User: How does this starting minibinder sit on its target, a prophage protein from Bacillales?

Target sequence (possibly one domain): MKRGIQFEVPNEWGSHLGEALKPFNISNFDWYNGGEEAYRLTEGVMEPLFHGEMYGMKGEDLSKILQSTFSYIIFADFKAYPQGESTKDVLTYEEFLNSQCQLIVLVVDSSYVAVYCKDTEMLNLIYQNAVEKRYEKVKYITNENDTRTKLSAW

Starting design: RNEERLHQLGRLADAAEDSPPEAQPLFRQQEALYREVLAEAAGTDDEDEKARLIDEARAIHRELTFKYARIIYRRQQ

Modelled complex:
Amino acid sequence: MKRGIQFEVPNEWGSHLGEALKPFNISNFDWYNGGEEAYRLTEGVMEPLFHGEMYGMKGEDLSKILQSTFSYIIFADFKAYPQGESTKDVLTYEEFLNSQCQLIVLVVDSSYVAVYCKDTEMLNLIYQNAVEKRYEKVKYITNENDTRTKLSAW
Amino acid sequence: RNEERLHQLGRLADAAEDSPPEAQPLFRQQEALYREVLAEAAGTDDEDEKARLIDEARAIHRELTFKYARIIYRRQQ
């Protein structure tokens, strides 16, 4: 049974996470922010990608940041909830299944991306997009092969 | 809560060891300071002081990742 997908994006500045998640409508969700360390360039000046003003992380704001901003994401822990739901952390796959959370995206060490999603058709679309983008080591995460003990980038 | 945060920060230090070779001197330079602050936080009984030390460790880690991102940008040019 498919739980998610993992792959490696290029270790370089760009908009790789937004491109990797292109099939998923980020803007239609409210997002739990489990933390991030990421940067952008504004007029040649390097600054944090996320500012402290992003309370409640509206999907429209996150979508714009991930899909439209030249950036470098080293760590990210984002968890999508239906709009209007209270967002909260989920740390195990069982907690994920029992929550309203629909998708979890985790970035570790700039290149290692894992996406968990309850919708298998969406996972297939993200998988196909990752192959089209020529990301490395594209692989489904399944009940049988998942060794992750905590759904966290940290 | 502080114990969970300490565990998460310990994992951040381990992840830094997988950095590209040209970034490794930067990580080595900052690693000792980061580990020293984490060790102090782990040994502190006062929960407010522990939380403050954890925030300091996170700030050190942010400085490290800032410098790393700059190295990657320059090499990409």
């Amino acid at each position: 049974m498919k739980r998610g997908i993992q792959f490696e994006v290029p270790n370089e500045w760009g908009s790789h996470l937004g491109e990797a998640l292109k099939p998923f409508n980020i803007s239609n969700f409210d997002w739990y922010n489990g933390g991030e360390e990421a940067y952008r360039l504004t007029e040649g000046v390097m600054e944090p990608l996320f500012h402290g003003e992003m309370y409640g992380m509206k999907g429209e704001d996150l979508s714009k940041i991930l899909q439209s901003t030249f950036s470098y994401i080293i760590f990210a822990d984002f968890k999508a909830y239906p709009q209007g739901e209270s967002t909260k952390d989920v740390l195990t796959y069982e907690e994920f299944l029992n929550s309203q959370c629909q998708l979890i995206v985790l970035v570790v060490d700039s290149s290692y991306v894992a996406v968990y999603c309850k919708d298998t058709e969406m996972l297939n679309l993200i998988y196909q997009n990752a192959v089209e983008k020529r990301y490395e080591k594209v692989k489904y995460i399944t009940n049988e092969n998942d060794t992750r003990t905590k759904l966290s980038a940290w | 809560r502080n114990e969970e945060r300490l565990h998460q920060l310990g994992r951040l230090a381990d992840a830094a060891e997988d950095s590209p070779p040209e970034a490794q001197p930067l990580f080595r330079q900052q690693e000792a300071l980061y580990r020293e602050v984490l060790a102090e936080a782990a040994g502190t009984d006062d929960e407010d002081e522990k939380a403050r030390l954890i925030d300091e460790a996170r700030a050190i880690h942010r400085e490290l990742t800032f410098k790393y991102a700059r190295i990657i940008y320059r090499r990409q040019q």

Model: It binds through two helices in the model. On binder helix 1, Gln8, Arg11, Leu12 and Ala15 cover the target's Phe75 and Trp154. Helix 3, from His61 to Gln76, lies across target strand residues Glu37, Tyr39, Met46 and Tyr72 and reaches the loop bearing Trp13. All structures and binding effects here are computed, not measured.

User: What does Phe66His + Ala69Leu do in the first round?

Model: It scores above the start and becomes the current lead. Binder Ala69 touches target Tyr39 and Tyr72; leucine also packs against Trp13 and Met46, plausibly filling this hydrophobic patch better. His66 keeps phenylalanine's packing on target Tyr39 and Met46 but loses a backbone hydrogen bond. The pose shifts too, and neither mutation can take sole credit.

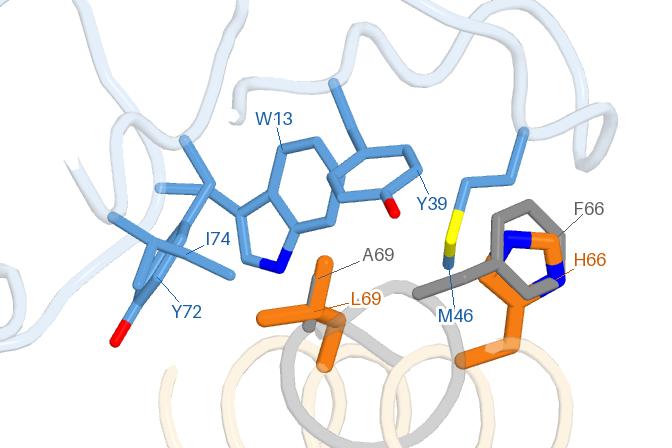
Phe66His + Ala69Leu near target Trp13, Tyr39, Met46 and Tyr72, with old side chains gray, new ones orange and target residues blue. Here and below, any dashes link polar atoms that lie close in one sampled model; the description keeps to bonds found in a majority of the models.

User: What about Ala15Gly + Leu69Ala?

Model: The pair comes out behind in the prediction. Binder position 69 gives up its packing against target Trp13 and Met46, and Gly15 loses a faint contact with target Asp109. Less hydrophobic burial or glycine's weak helix preference could be responsible.

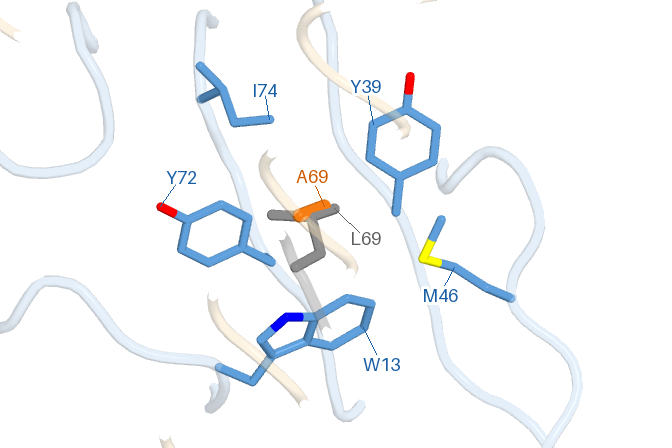
Leu69Ala beside target Trp13, Tyr39, Met46 and Tyr72.

User: How does Arg70Glu fare?

Model: It is predicted to be deleterious. The binder's arginine rests against target Met46, which glutamate only grazes. The shorter side chain probably covers methionine less well, although the reversed charge may also matter.

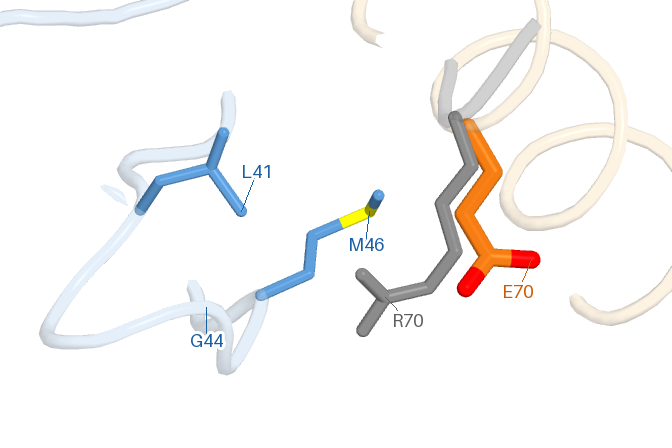
Arg70Glu with target Leu41, Gly44 and Met46.

User: And Ser19His + His66Phe + Ile72Leu + Gln76Lys?

Model: That scores far below the current lead. Binder Ile72 contacts target Asn11, Glu12, Trp13 and Tyr72, whereas leucine keeps only Tyr72. Lys76 gains a salt bridge to target Glu12 but loses glutamine's packing on Trp13. Phe66 packs much like histidine, and His19 has no lasting contact. A looser hold on the target loop is a plausible cause.

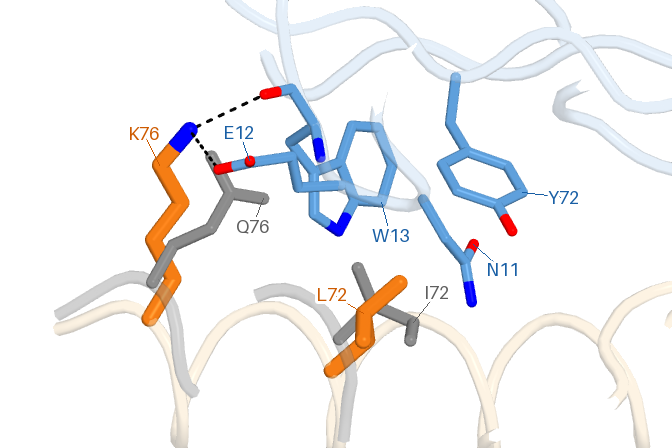
Ile72Leu + Gln76Lys beside target Asn11, Glu12, Trp13 and Tyr72.

User: What happens with Pro20Thr + Leu69Trp + Arg70His + Ile72Asn?

Model: It is much less likely to bind, by the model, and no reliable pose emerges. Tryptophan may be too bulky for binder Leu69's site, while polar asparagine replaces an isoleucine that lies against aromatic target rings. The four effects cannot be separated.

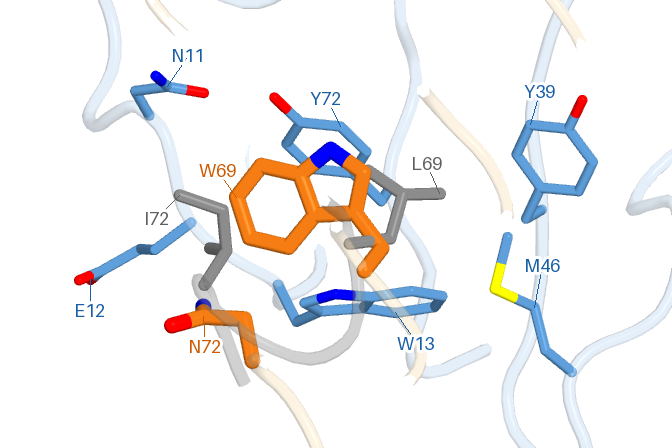
Leu69Trp + Ile72Asn with target Trp13, Tyr39, Met46 and Tyr72.

User: How does Gln8Arg + Arg70Glu compare?

Model: It scores below the current lead. Binder Gln8 has no stable contact in the lead; in a shifted pose, arginine meets target Phe75 and Trp154 and hydrogen-bonds to the Ala153 backbone. However, binder Arg11 loses its hold on target Ala153 and Trp154, and Glu70 again hardly reaches target Met46. Since Arg70Glu is unfavorable alone, Arg8 need not be at fault.

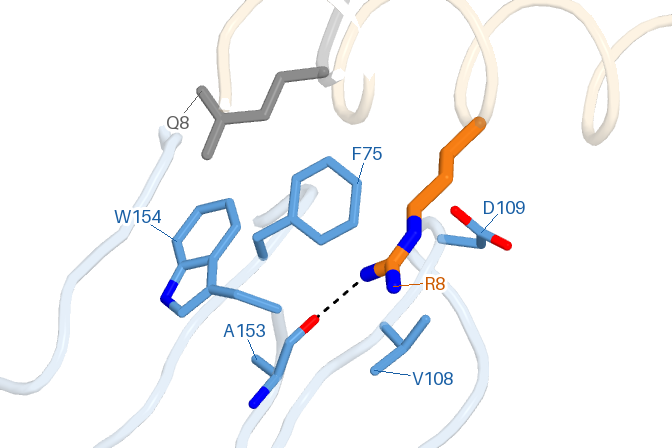
Gln8Arg near target Phe75, Ala153 and Trp154, with the old binder laid onto the new pose.

User: What does Tyr68Ile do?

Model: It is predicted to be neutral, so the current lead stays. The binder's tyrosine hydrogen-bonds to target Asn11 and Tyr72, while isoleucine makes no consistent contact. Those bonds appear dispensable, though new helix 1 contacts may compensate.

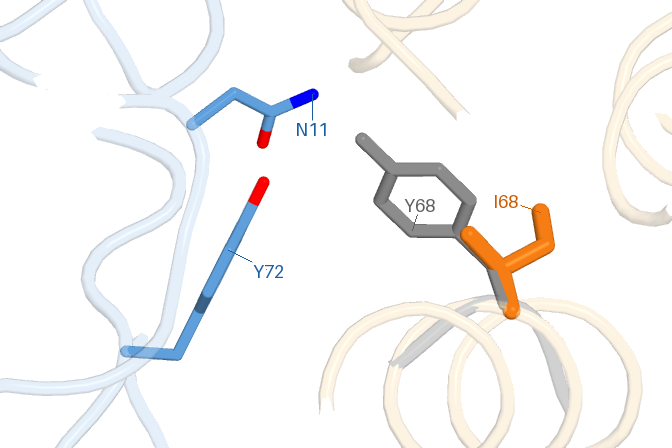
Tyr68Ile beside target Asn11 and Tyr72.

User: And Tyr73Leu?

Model: It scores about level and is not kept. Both binder side chains pack against target Trp13, Leu41 and Phe70, suggesting that hydrophobic contact suffices here, without a ring or hydroxyl.

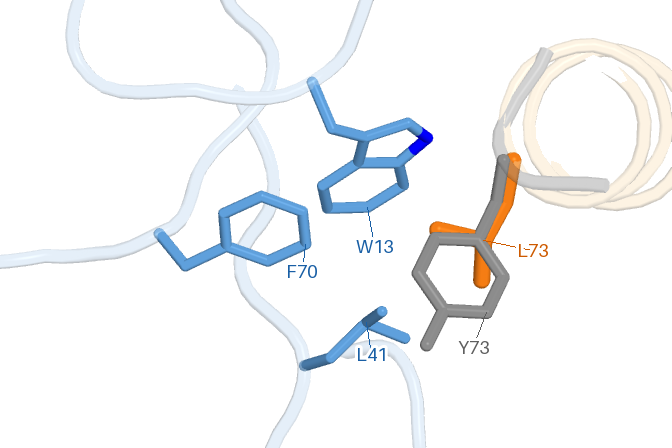
Tyr73Leu with target Trp13, Leu41 and Phe70.

User: What comes of Gln76Val?

Model: It is expected to reduce affinity sharply, and the binder's placement becomes uncertain. Gln76 lies against target Glu12 and Trp13 and hydrogen-bonds to the Trp13 backbone. Valine is shorter, has no polar side-chain group and suits helices less well, any of which could contribute.

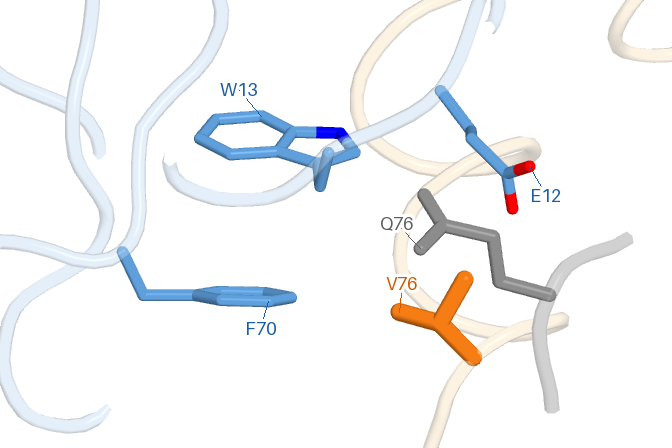
Gln76Val near target Glu12, Trp13 and Phe70.

User: How about a round with Leu12Phe + Glu17Gln + Leu69Gly + Arg70Ile?

Model: This comes out far behind in the prediction, without a dependable pose. Glycine removes the binder side chain that sits among target Trp13, Tyr39, Met46 and Tyr72, a likely cost. Binder Leu12, on target Glu37 and Phe75, and Arg70, on target Met46, are also replaced, so the cause remains open.

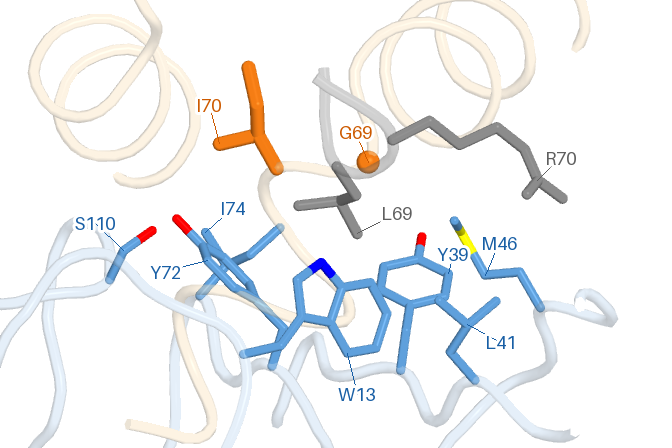
Leu69Gly + Arg70Ile laid onto the earlier design's pose, near target Trp13, Tyr39, Met46 and Tyr72.

User: What about Leu69Tyr alone?

Model: It is predicted to be strongly deleterious. The model cannot place the binder with confidence, and here a single mutation is responsible. The space among target Trp13, Tyr39, Met46 and Tyr72 seems to accept leucine but not a larger, rigid ring with a polar tip.

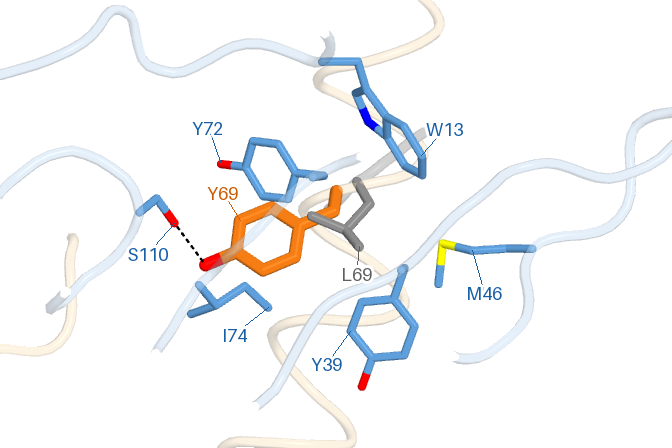
Leu69Tyr among target Trp13, Tyr39, Met46 and Tyr72.

User: How does Ala15Arg turn out?

Model: Expected affinity is about unchanged, and alanine stays. Where binder Ala15 just brushes target Asp109, arginine contacts Asn11, Asp109 and Ser110 and hydrogen-bonds to the Asp109 backbone. That gain may be offset as binder Arg11 leaves target Trp154 and binder Asp14 nears the similarly charged Asp109.

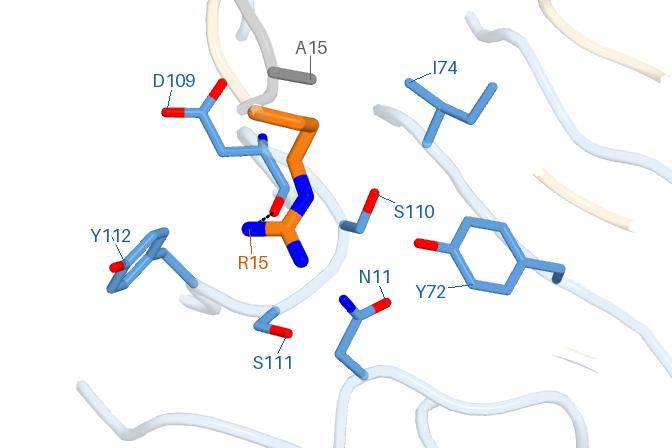
Ala15Arg beside target Asn11, Asp109 and Ser110.

User: And Arg11Lys + Leu12Ala + Glu17Gln + Leu69Phe?

Model: By the model, binding is far less likely, and no trustworthy pose results. Another ring at binder position 69 fits the crowding explanation, but shortening Arg11 and Leu12, which both rest on target Phe75, could also hurt.

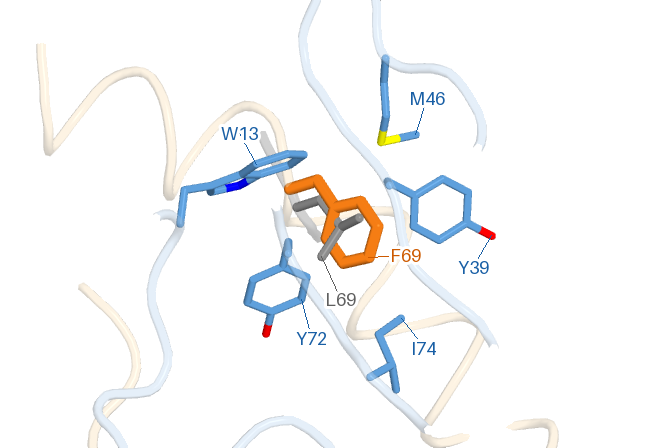
Leu69Phe with target Trp13, Tyr39, Met46 and Tyr72.

User: What does Gln8Arg + Ala13Val + Ser19Gly + Phe27Gln do?

Model: It comes out ahead in the prediction, and all four mutations enter the current lead. Unlike the glutamine it replaces, binder Arg8 hydrogen-bonds to the target's Gly34 backbone and lies against Trp154. Binder His7 and Leu12 also gain contact with that tryptophan, and Ala15 with target Phe75. The other three new residues make no persistent target contact, so Arg8 is the most visible candidate, though this round does not isolate it.

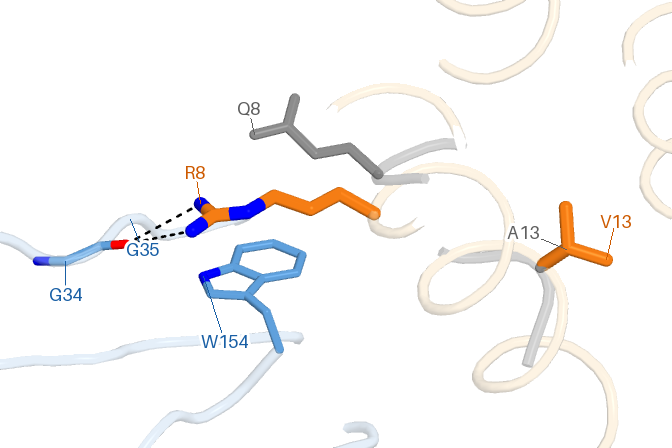
Gln8Arg + Ala13Val with target Gly34, Gly35 and Trp154.

User: How does Ala15Gly + Tyr34Phe + Arg62Lys + Leu69Ala fare?

Model: It scores far below the current lead. Binder Gly15 loses alanine's packing on target Phe75 and Asp109, and binder His7 and Arg11 also shed contacts. Lys62 gains a backbone hydrogen bond to target Tyr39, while Phe34 stays off the interface. Ala69 touches the same target residues as leucine, presumably filling less space. Both helices may therefore fit less snugly.

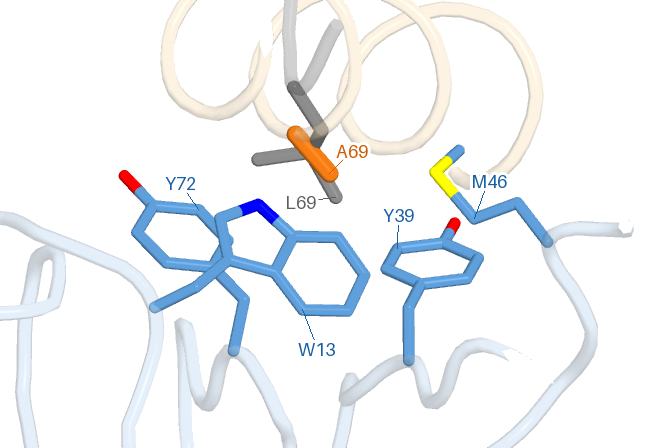
Leu69Ala among target Trp13, Tyr39, Met46 and Tyr72.

User: What about Thr65Ile?

Model: The prediction is neutral, so threonine remains. Binder Ile65 keeps the contact with target Tyr39 and adds Ile74, but this extra hydrophobic contact brings no evident benefit.

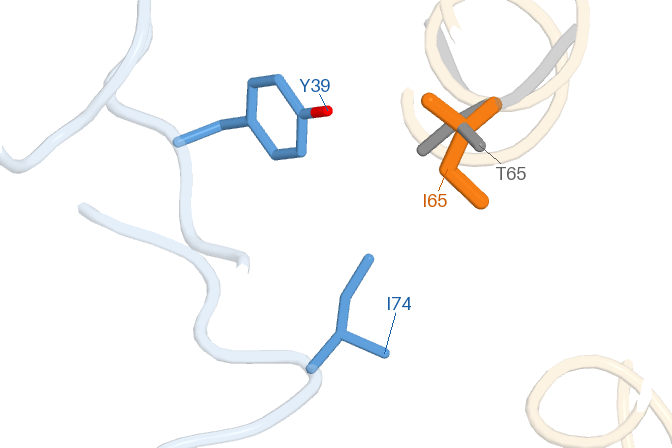
Thr65Ile beside target Tyr39 and Ile74.

User: And Arg8Ala?

Model: A large drop in affinity is expected. Alanine still touches target Trp154 but loses the hydrogen bond to the Gly34 backbone, and binder Leu12 slips off Trp154. This single mutation supports a role for arginine's long reach and hydrogen-bonding tip in the current lead.

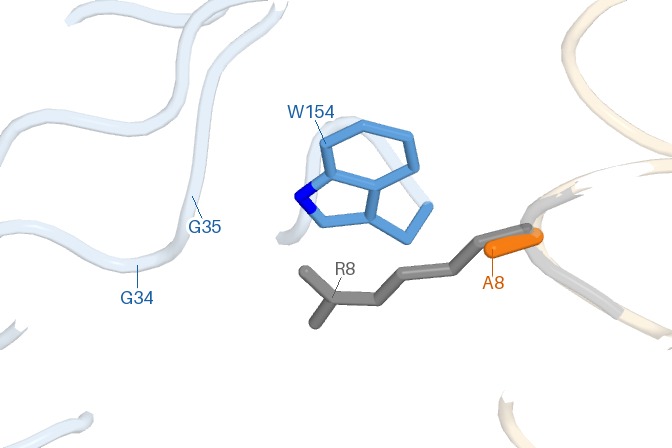
Arg8Ala near target Gly34, Gly35 and Trp154.

User: What happens with His7Ser + Asp18Ser + Tyr68His + Ile72Ala?

Model: The set falls far behind in the prediction. Binder Ser7 loses histidine's contact with target Trp154, and Ala72 only skims target Trp13, where isoleucine packs against Asn11, Trp13 and Tyr72. His68 gives up only marginal contacts. The lost packing probably outweighs any relief from removing Asp18's negative charge near target Asp109.

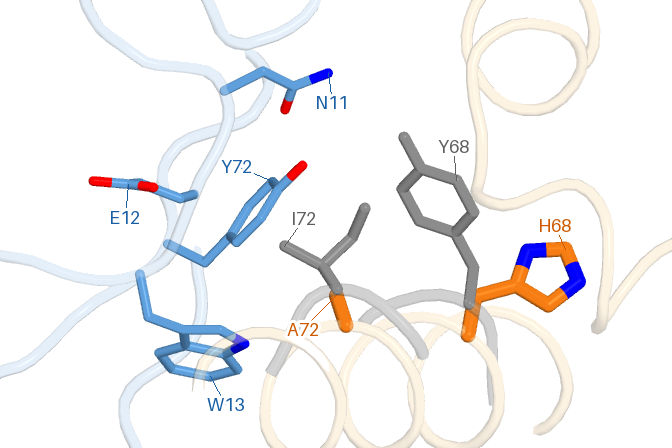
Tyr68His + Ile72Ala with target Asn11, Glu12, Trp13 and Tyr72.

User: How does Leu33Val compare?

Model: It is predicted to be beneficial and joins the current lead. Neither side chain at this position on binder helix 2 keeps a contact with the target, and elsewhere binder Ile72 merely loses touch with target Asn11. The contacts do not explain the gain.

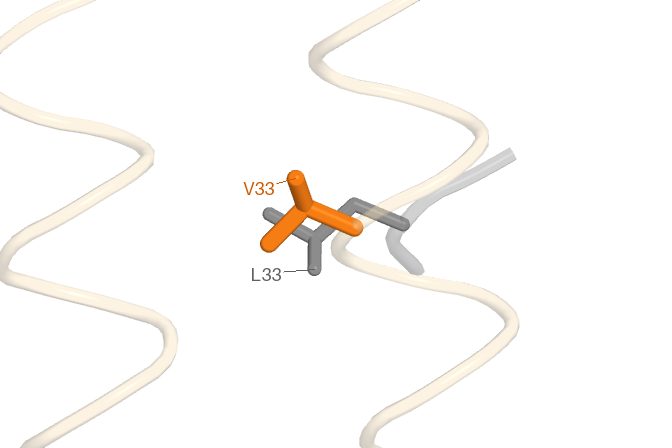
Leu33Val, with no target residue close enough to draw.

User: Which design is best overall, and what does this target want from a binder?

Model: The best carries Gln8Arg + Ala13Val + Ser19Gly + Phe27Gln + Leu33Val + Phe66His + Ala69Leu. It scores far above the start, with a confidently predicted interface.

Final design: RNEERLHRLGRLVDAAEDGPPEAQPLQRQQEAVYREVLAEAAGTDDEDEKARLIDEARAIHRELTHKYLRIIYRRQQ

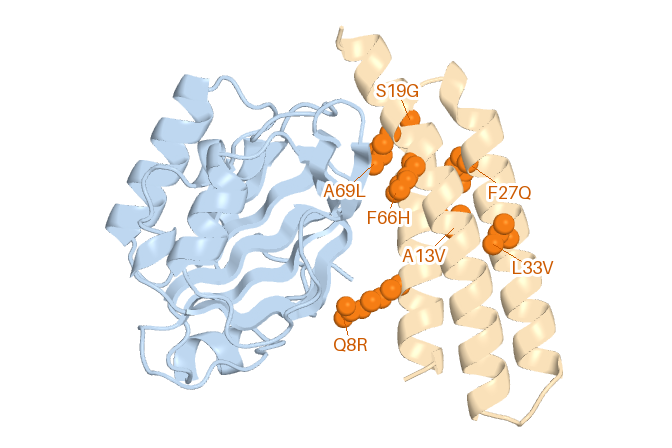
The whole final complex, with the target pale blue, the binder pale orange and side chains that differ from the start as orange spheres.

The predictions favor a binder that covers two aromatic patches. At the one around target Trp13, Tyr39, Met46 and Tyr72, they favor a medium-sized aliphatic side chain, leucine, at binder position 69. Tyrosine there is strongly disfavored on its own, and every combination that replaces it with glycine, alanine, phenylalanine or tryptophan also falls behind. Nearby on the binder, they prefer long Arg70 to glutamate, and hydrogen-bonding Gln76 to valine. Branched, hydrophobic Ile72 looks worth keeping, though that evidence comes only from combined mutations.

At the patch around target Phe75 and Trp154, they favor binder Arg8 reaching the target's Gly34 backbone, with binder His7, Arg11, Leu12 and Ala15 packed alongside. Variants that trim these side chains all score lower, although only Arg8 is tested alone.

Binder positions 65, 68 and 73 tolerate the aliphatic replacements tried, and added contacts at 15 or 65 bring no predicted gain. Overall, the predictions favor a close fit at position 69 and long hydrogen-bonding side chains at 8 and 76, and they disfavor overfilling the central site or stripping the packing around either target tryptophan.